Q: The target is YozA from Chloroflexota: MMVKEEVNPNLSFEDAERMATTFKGLADPTRLKILAVLLQGDACVSELAERVQISQSAVSHQLRLLRHLRFVSARREGQQIIYHIDDEHIEDLFMQAYAHGKHMESVAEER

The starting nanobody, numbered sequentially along its chain, is: DVQLVESGGGLVQPGGSLRLSCAASESSFRIYLMAWYRQGPGEQRELVAVISSSGNSKYADSVKGRFTISRDNAKNMVYLLMSNLRPEDTAVYYCNRFLYTPWGQGTQVTVSS

Co-folded model of the target and the binder:
Amino acid sequence: MMVKEEVNPNLSFEDAERMATTFKGLADPTRLKILAVLLQGDACVSELAERVQISQSAVSHQLRLLRHLRFVSARREGQQIIYHIDDEHIEDLFMQAYAHGKHMESVAEER
Amino acid sequence: DVQLVESGGGLVQPGGSLRLSCAASESSFRIYLMAWYRQGPGEQRELVAVISSSGNSKYADSVKGRFTISRDNAKNMVYLLMSNLRPEDTAVYYCNRFLYTPWGQGTQVTVSS
């Protein structure tokens, strides 16, 4: 018997798993610092290393993860590889997480 | 590098309104998060509002409901509409890329009777 499926009021396991992967990908201070620089403009590895104050090899490792998660992409410009934000939702997630952190700081200072 | 020029400041009475503008030079890269900051006399610079490239925004608690940030990506413009201004809103207002360090000249807003 073919019955119309009711709207499921619960978050599916598959959607929860994808969301968890996204948050795990963002749950690192160094990766967040790299994303902050990219949100200010596209950059190559040497620029990211300088701005974040870590080695170029460390930046490259973090960028491979961010590319795998599709948070960032790369393009070739001459002999340089330029990285940029690939997912506009990262802008909103970063902005909200930053704002939440500042709200929690303000609450702590009021105590 | 992107050049940002703030304008629209001035002297206004309490309860008044001003619209600040921020013109960005053309750039070969996209700027995703743009923000307005302000620095009052003897105070540290503080975030006022931030806006994403898709137009989503967040505000400092002190300005919620009174200020509106907006942007026009085609014109490389960012705006801050300030309503119901108070003396404590007196500050130099700066437009910048979110969390970017080099600052422009800013534009002075003075709210006094």

A: All structures and binding effects here are computed rather than measured.

Q: What happens with F98→L, in the binder's CDR3?

A: It brings a large predicted loss. In the starting design, the parent for now, F98 lies against the target's F94 and Y98 and hydrogen-bonds through its backbone to target Q40. The variant cannot be placed reliably. Leucine is still hydrophobic, but probably cannot replace a flat ring against those aromatics.

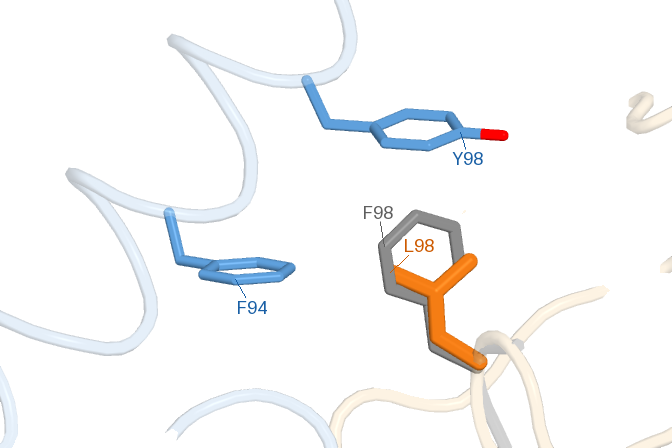
F98→L overlaid on the parent's pose near target F94 and Y98, with the old side chain gray, the new one orange and target residues blue. Throughout, dashed lines are the polar contacts of just the one model drawn; the discussion ignores those that don't recur across predictions.

Q: What about S54→K, in CDR2?

A: The predicted loss is large. Serine only grazes the target's E88, E91 and D92. Lysine might seem a natural partner for these acids, yet no dependable binding geometry emerges. Its long chain may fit poorly here.

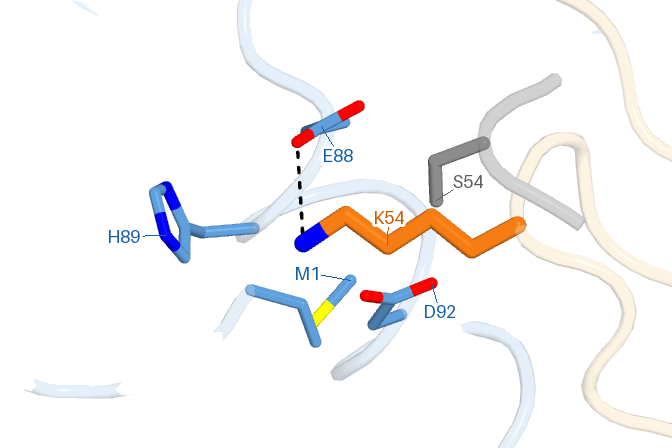
S54→K with target E88, H89 and D92.

Q: And R30→S, in CDR1?

A: That gives a predicted loss and an uncertain placement. Arginine has only marginal contact with the target's G41 and D42, which explains little, though its charge may attract D42 from a distance.

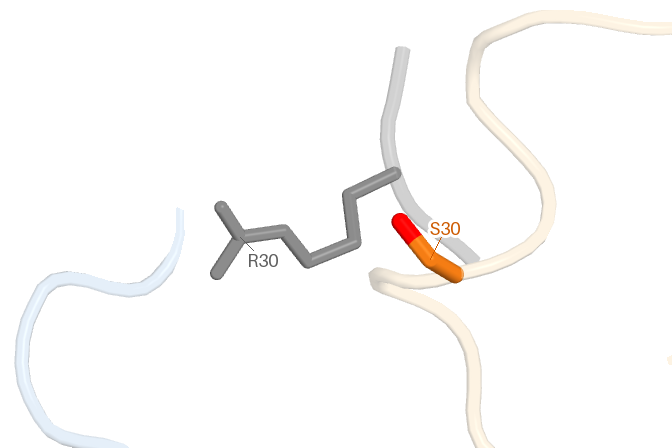
R30→S overlaid on the parent's pose, with no target residue close enough to draw.

Q: How does L33→H, also in CDR1, fare?

A: A large loss is predicted. Leucine nestles against the target's L39, E91 and M95, while the histidine variant finds no settled position. A rigid, polar ring probably suits this largely hydrophobic spot poorly.

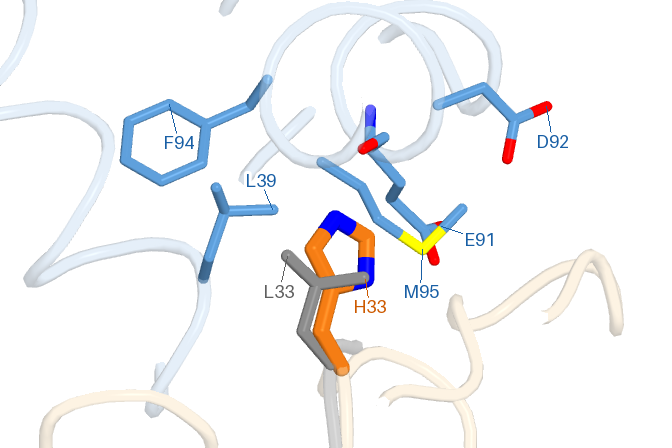
L33→H overlaid on the parent's pose among target L39, E91, F94 and M95.

Q: What does S28→Q/S54→G/S57→G do?

A: Together the edits cause a large predicted loss, with no trustworthy model of the complex. All three serines are peripheral: S28 in CDR1 brushes target R75, S54 the acidic patch, and S57 in CDR2 target M95. The glycines could loosen CDR2, but no single edit can be blamed.

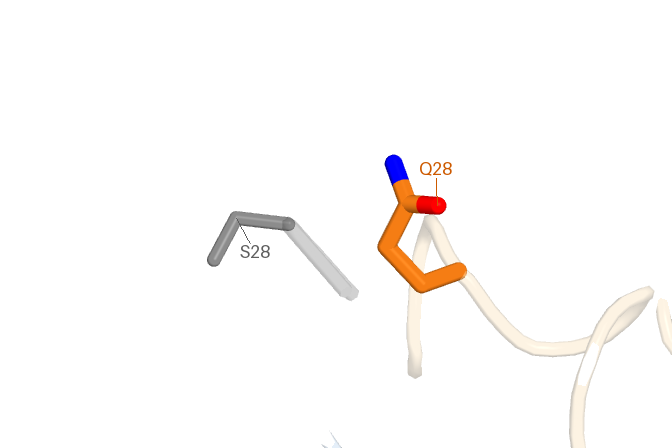
S28→Q overlaid on the parent's pose, with no target residue within drawing range.

Q: What about N56→K, in CDR2?

A: The prediction is a loss. Asparagine rests against the target's D92 and hydrogen-bonds to it. With lysine the binding geometry is unclear, suggesting that opposite charge does not substitute for a short, well-placed donor.

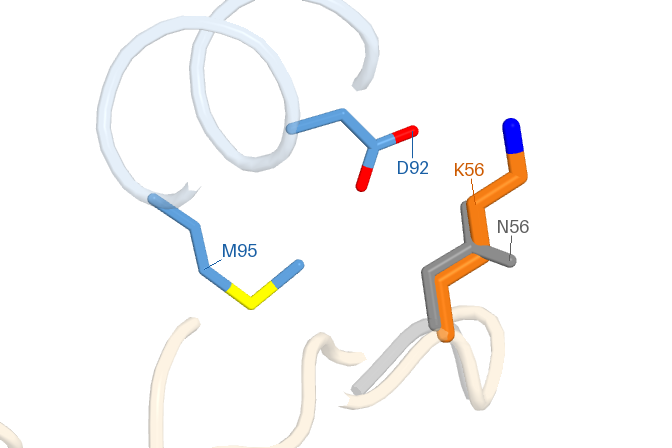
N56→K with target D92 and M95.

Q: And S28→D/R30→S/R97→Y?

A: This variant takes a large predicted loss and has no reliable placement. S28 and R30 hardly engage the target, but R97 in CDR3 lies along target Q40 and hydrogen-bonds to its backbone. Losing that arginine may add to the cost already seen for R30→S, although its effect is not isolated.

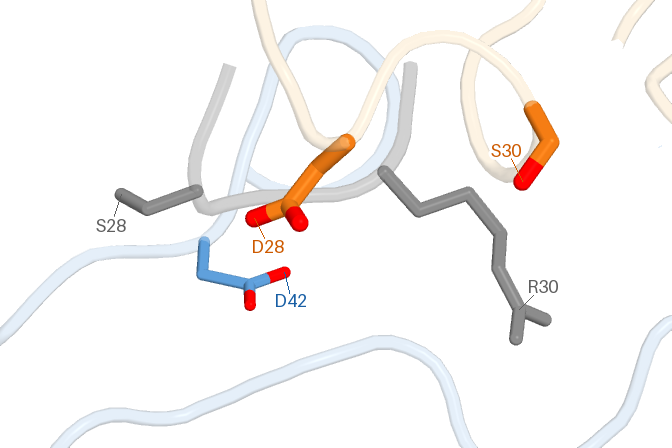
S28→D/R30→S overlaid on the parent's pose near target D42.

Q: What comes of F98→M?

A: It produces a large predicted loss, and where the binder sits becomes uncertain. Methionine is flexible and hydrophobic, but like leucine it lacks the aromatic face that phenylalanine presumably offers the target's F94 and Y98.

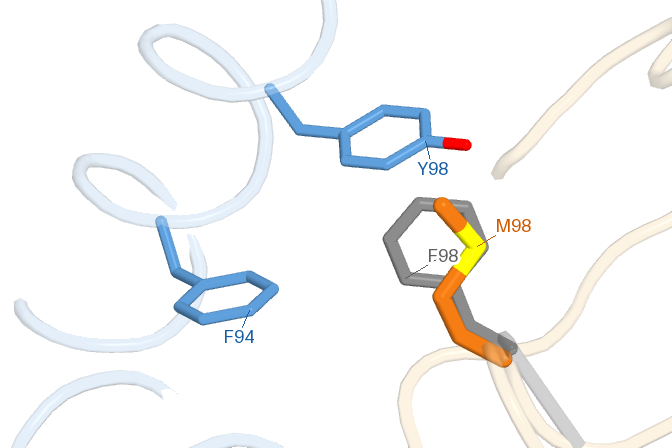
F98→M overlaid on the parent's pose beside target F94 and Y98.

Q: How about K58→V, in CDR2?

A: It yields a predicted gain and becomes the parent. Lysine touches the target's M95, Q96 and A99, with a hydrogen bond to Q96. Valine gives up Q96 and keeps M95 and A99, so a compact nonpolar group seems to suit this helix surface better.

Other contacts shift too. Binder L47 meets target Y98, and binder S52 meets target M95. In CDR1, F29 leaves target G41 and D42, and Y32 loses its backbone hydrogen bond to target L39.

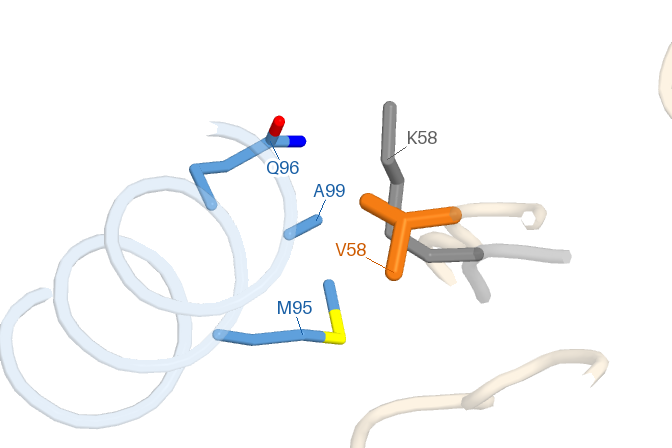
K58→V with target M95, Q96 and A99.

Q: What does Y100→F, in CDR3, do to this parent?

A: It leads to a predicted loss. Both rings lie against the target's Q40, so the contacts do not explain the difference. The tyrosine hydroxyl may simply suit these polar surroundings.

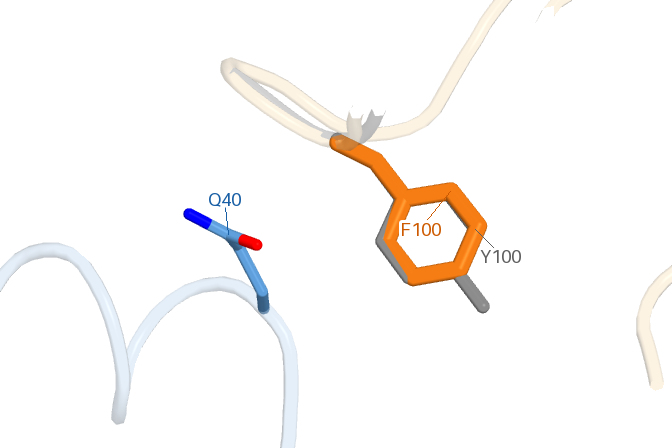
Y100→F beside target Q40.

Q: And S52→K, in CDR2?

A: A large predicted loss follows. Serine hydrogen-bonds to the target's D92 and touches its M95, whereas the lysine variant cannot be positioned with confidence. There is probably too little room so close to the helix.

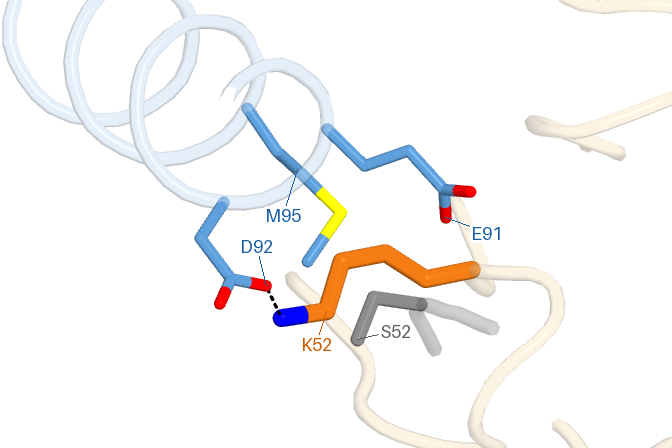
S52→K with target E91, D92 and M95.

Q: What about L33→R?

A: The variant shows a large predicted loss, with no clear binding arrangement. Arginine could in principle pair with the target's E91, but it also puts a bulky charged group where leucine meets target L39 and M95. As with histidine, this spot appears to disfavor polar side chains.

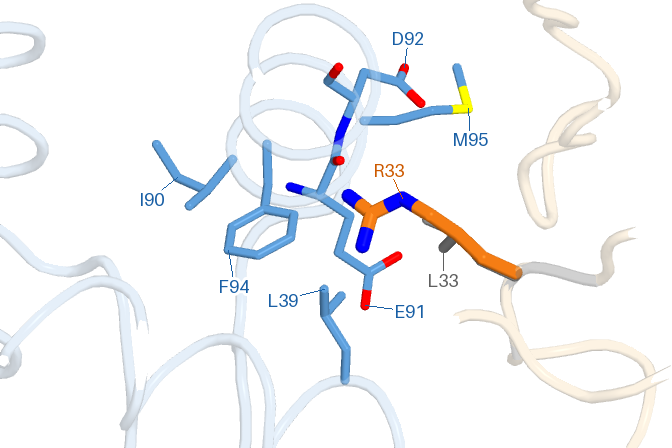
L33→R overlaid on the parent's pose among target L39, E91, F94 and M95.

Q: How does S53→G, in CDR2, turn out?

A: The predicted loss is large, and the complex is poorly defined. Serine hydrogen-bonds to the target's E91. Glycine removes the hydroxyl and makes the backbone more flexible, either of which could unsettle the loop.

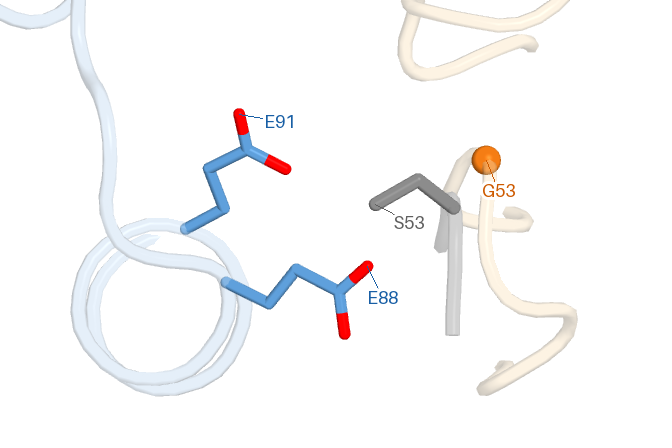
S53→G with target E88 and E91.

Q: What happens with F98→E?

A: It causes a large predicted loss, leaving no credible placement. Glutamate replaces the ring that meets the target's F94 and Y98 with a charge that is likely costly to bury. With leucine and methionine, it points to a need for an aromatic side chain.

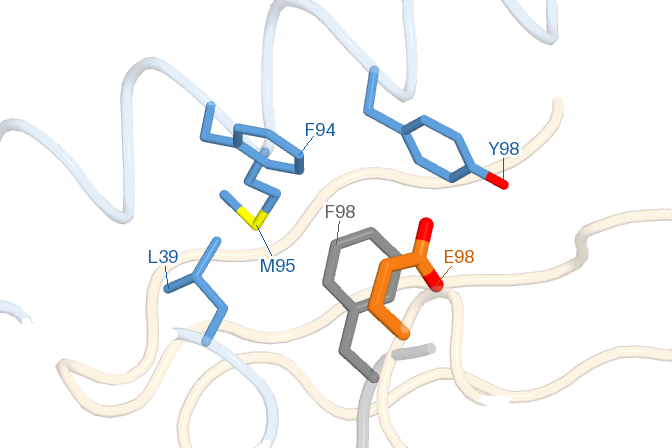
F98→E with target L39, F94, M95 and Y98.

Q: And Y32→H/S54→N/S57→A?

A: The combination gives a predicted gain and is the new parent. In CDR1, Y32 touches the target's Q40, whereas H32 sits against target L39, I85 and E91, hydrogen-bonds to E91 and restores the backbone bond to L39. N54 keeps serine's hydrogen bond to target D92 and adds one to the backbone of target E88. A57, like serine, only skims target M95.

Binder L47 and S52 lose their contacts with target Y98 and M95, respectively. The added hydrogen bonds plausibly outweigh this, but the credit cannot be divided among the edits.

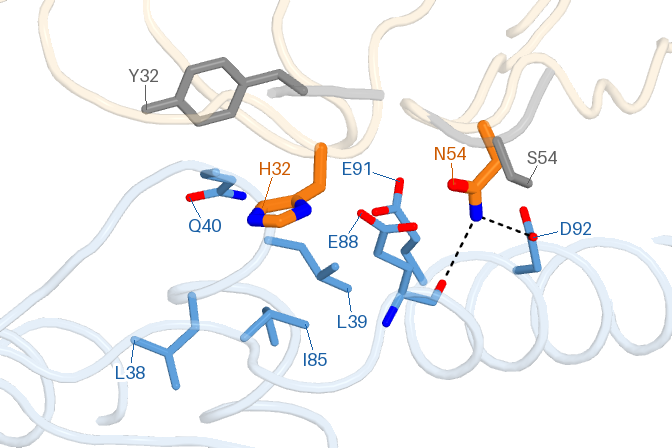
Y32→H/S54→N with target L39, Q40, I85, E88, E91 and D92.

Q: What about F29→S, in CDR1?

A: A gain is predicted, and this variant takes over as the parent. Phenylalanine has no consistent target contact at this stage, while serine rests against the target's D42. A small polar group probably suits that acidic loop better than an idle hydrophobic ring.

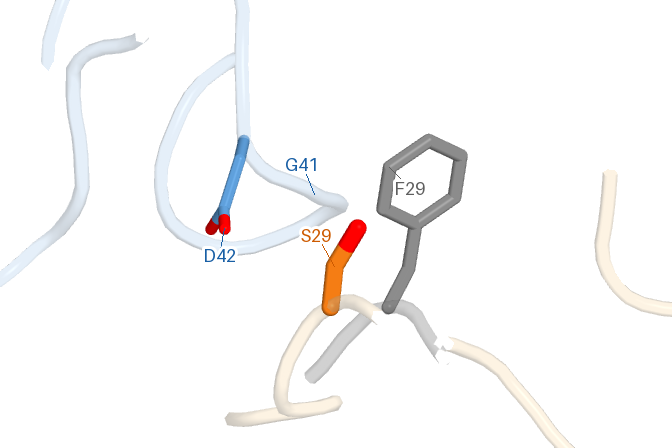
F29→S with target G41 and D42.

Q: How does S29→I/N54→I/L99→M do?

A: It suffers a large predicted loss. I29 loses serine's contact with the target's D42. I54 still touches target E88 and D92, but without asparagine's hydrogen bonds. In CDR3, M99 keeps the backbone bond to target Q40 but gives up leucine's contact with target F94 and Y98. Binder S52 also stops nestling against target E91. Any of these changes could contribute.

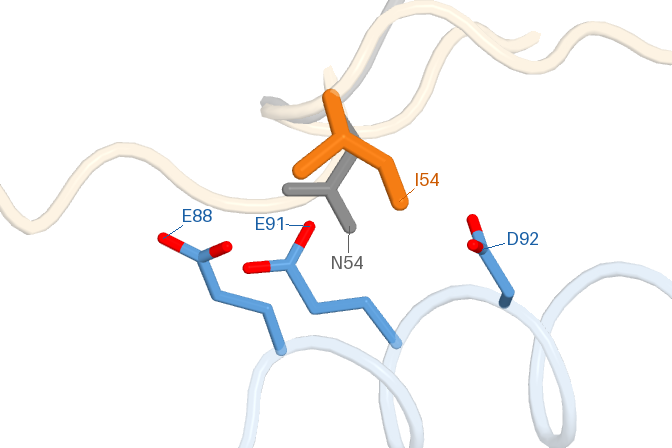
N54→I with target E88, E91 and D92.

Q: And L33→M/L99→K/Y100→F?

A: The result is a predicted loss. M33 keeps leucine's contacts with the target's E91 and M95, reaches its L39 and F94, and adds a backbone hydrogen bond to E91. Binder S52 regains target M95. However, K99 retains target Q40 and Y98 but loses F94, as does binder F98. F100 still touches target Q40.

Y100→F carries a predicted loss by itself, and the looser CDR3 contact may add to it, so methionine's own effect at 33 remains open.

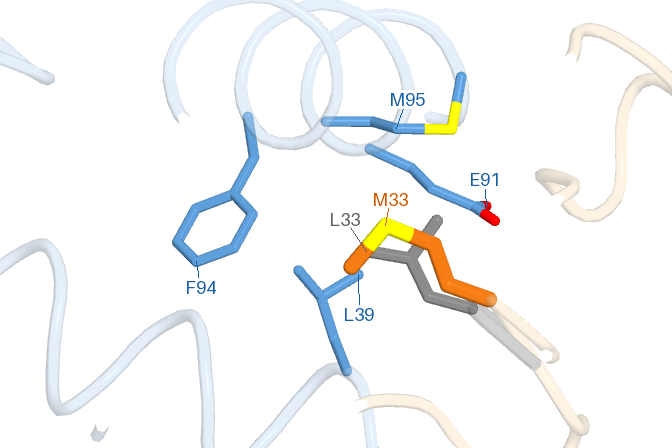
L33→M with target L39, E91, F94 and M95.

Q: Which design is best overall?

A: The parent carrying F29→S/Y32→H/S54→N/S57→A/K58→V, which has a confidently modelled interface and a large predicted gain over the start: DVQLVESGGGLVQPGGSLRLSCAASESSSRIHLMAWYRQGPGEQRELVAVISSNGNAVYADSVKGRFTISRDNAKNMVYLLMSNLRPEDTAVYYCNRFLYTPWGQGTQVTVSS

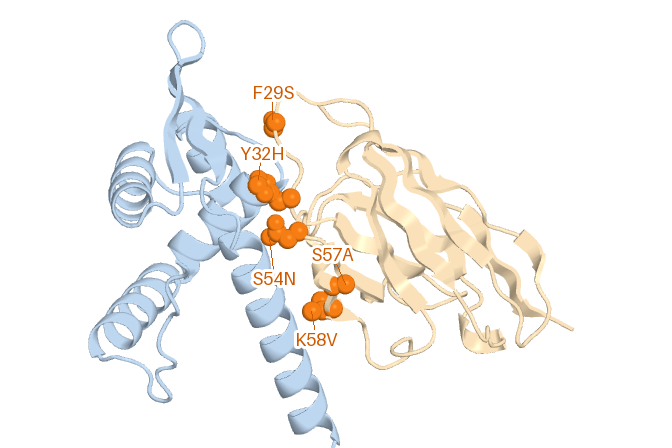
The final complex, with the target pale blue, the binder pale orange and side chains that differ from the start as orange spheres.

Q: What does this target want from a binder?

A: The predictions favor nonpolar cover for the target's F94, M95, Y98 and A99. That means an aromatic ring at binder 98, with leucine at 33 and 99 and valine at 50 and 58.

For the target's E88, E91 and D92, they favor compact, neutral hydrogen-bonding side chains: the binder's S52, S53, N54 and N56, along with H32. The support for H32 and N54 comes from a combined variant.

At the target's Q40, the favored design keeps hydrogen bonds from binder R97 and the backbone of 98 and 99, with tyrosine alongside at 100. Near target D42, serine is preferred at binder 29, and arginine over serine at 30.

The predictions argue against lysine at binder 52, 54 or 56 despite the nearby acids, glycine at 53, histidine or arginine at 33, phenylalanine at 100, and giving up the ring at 98.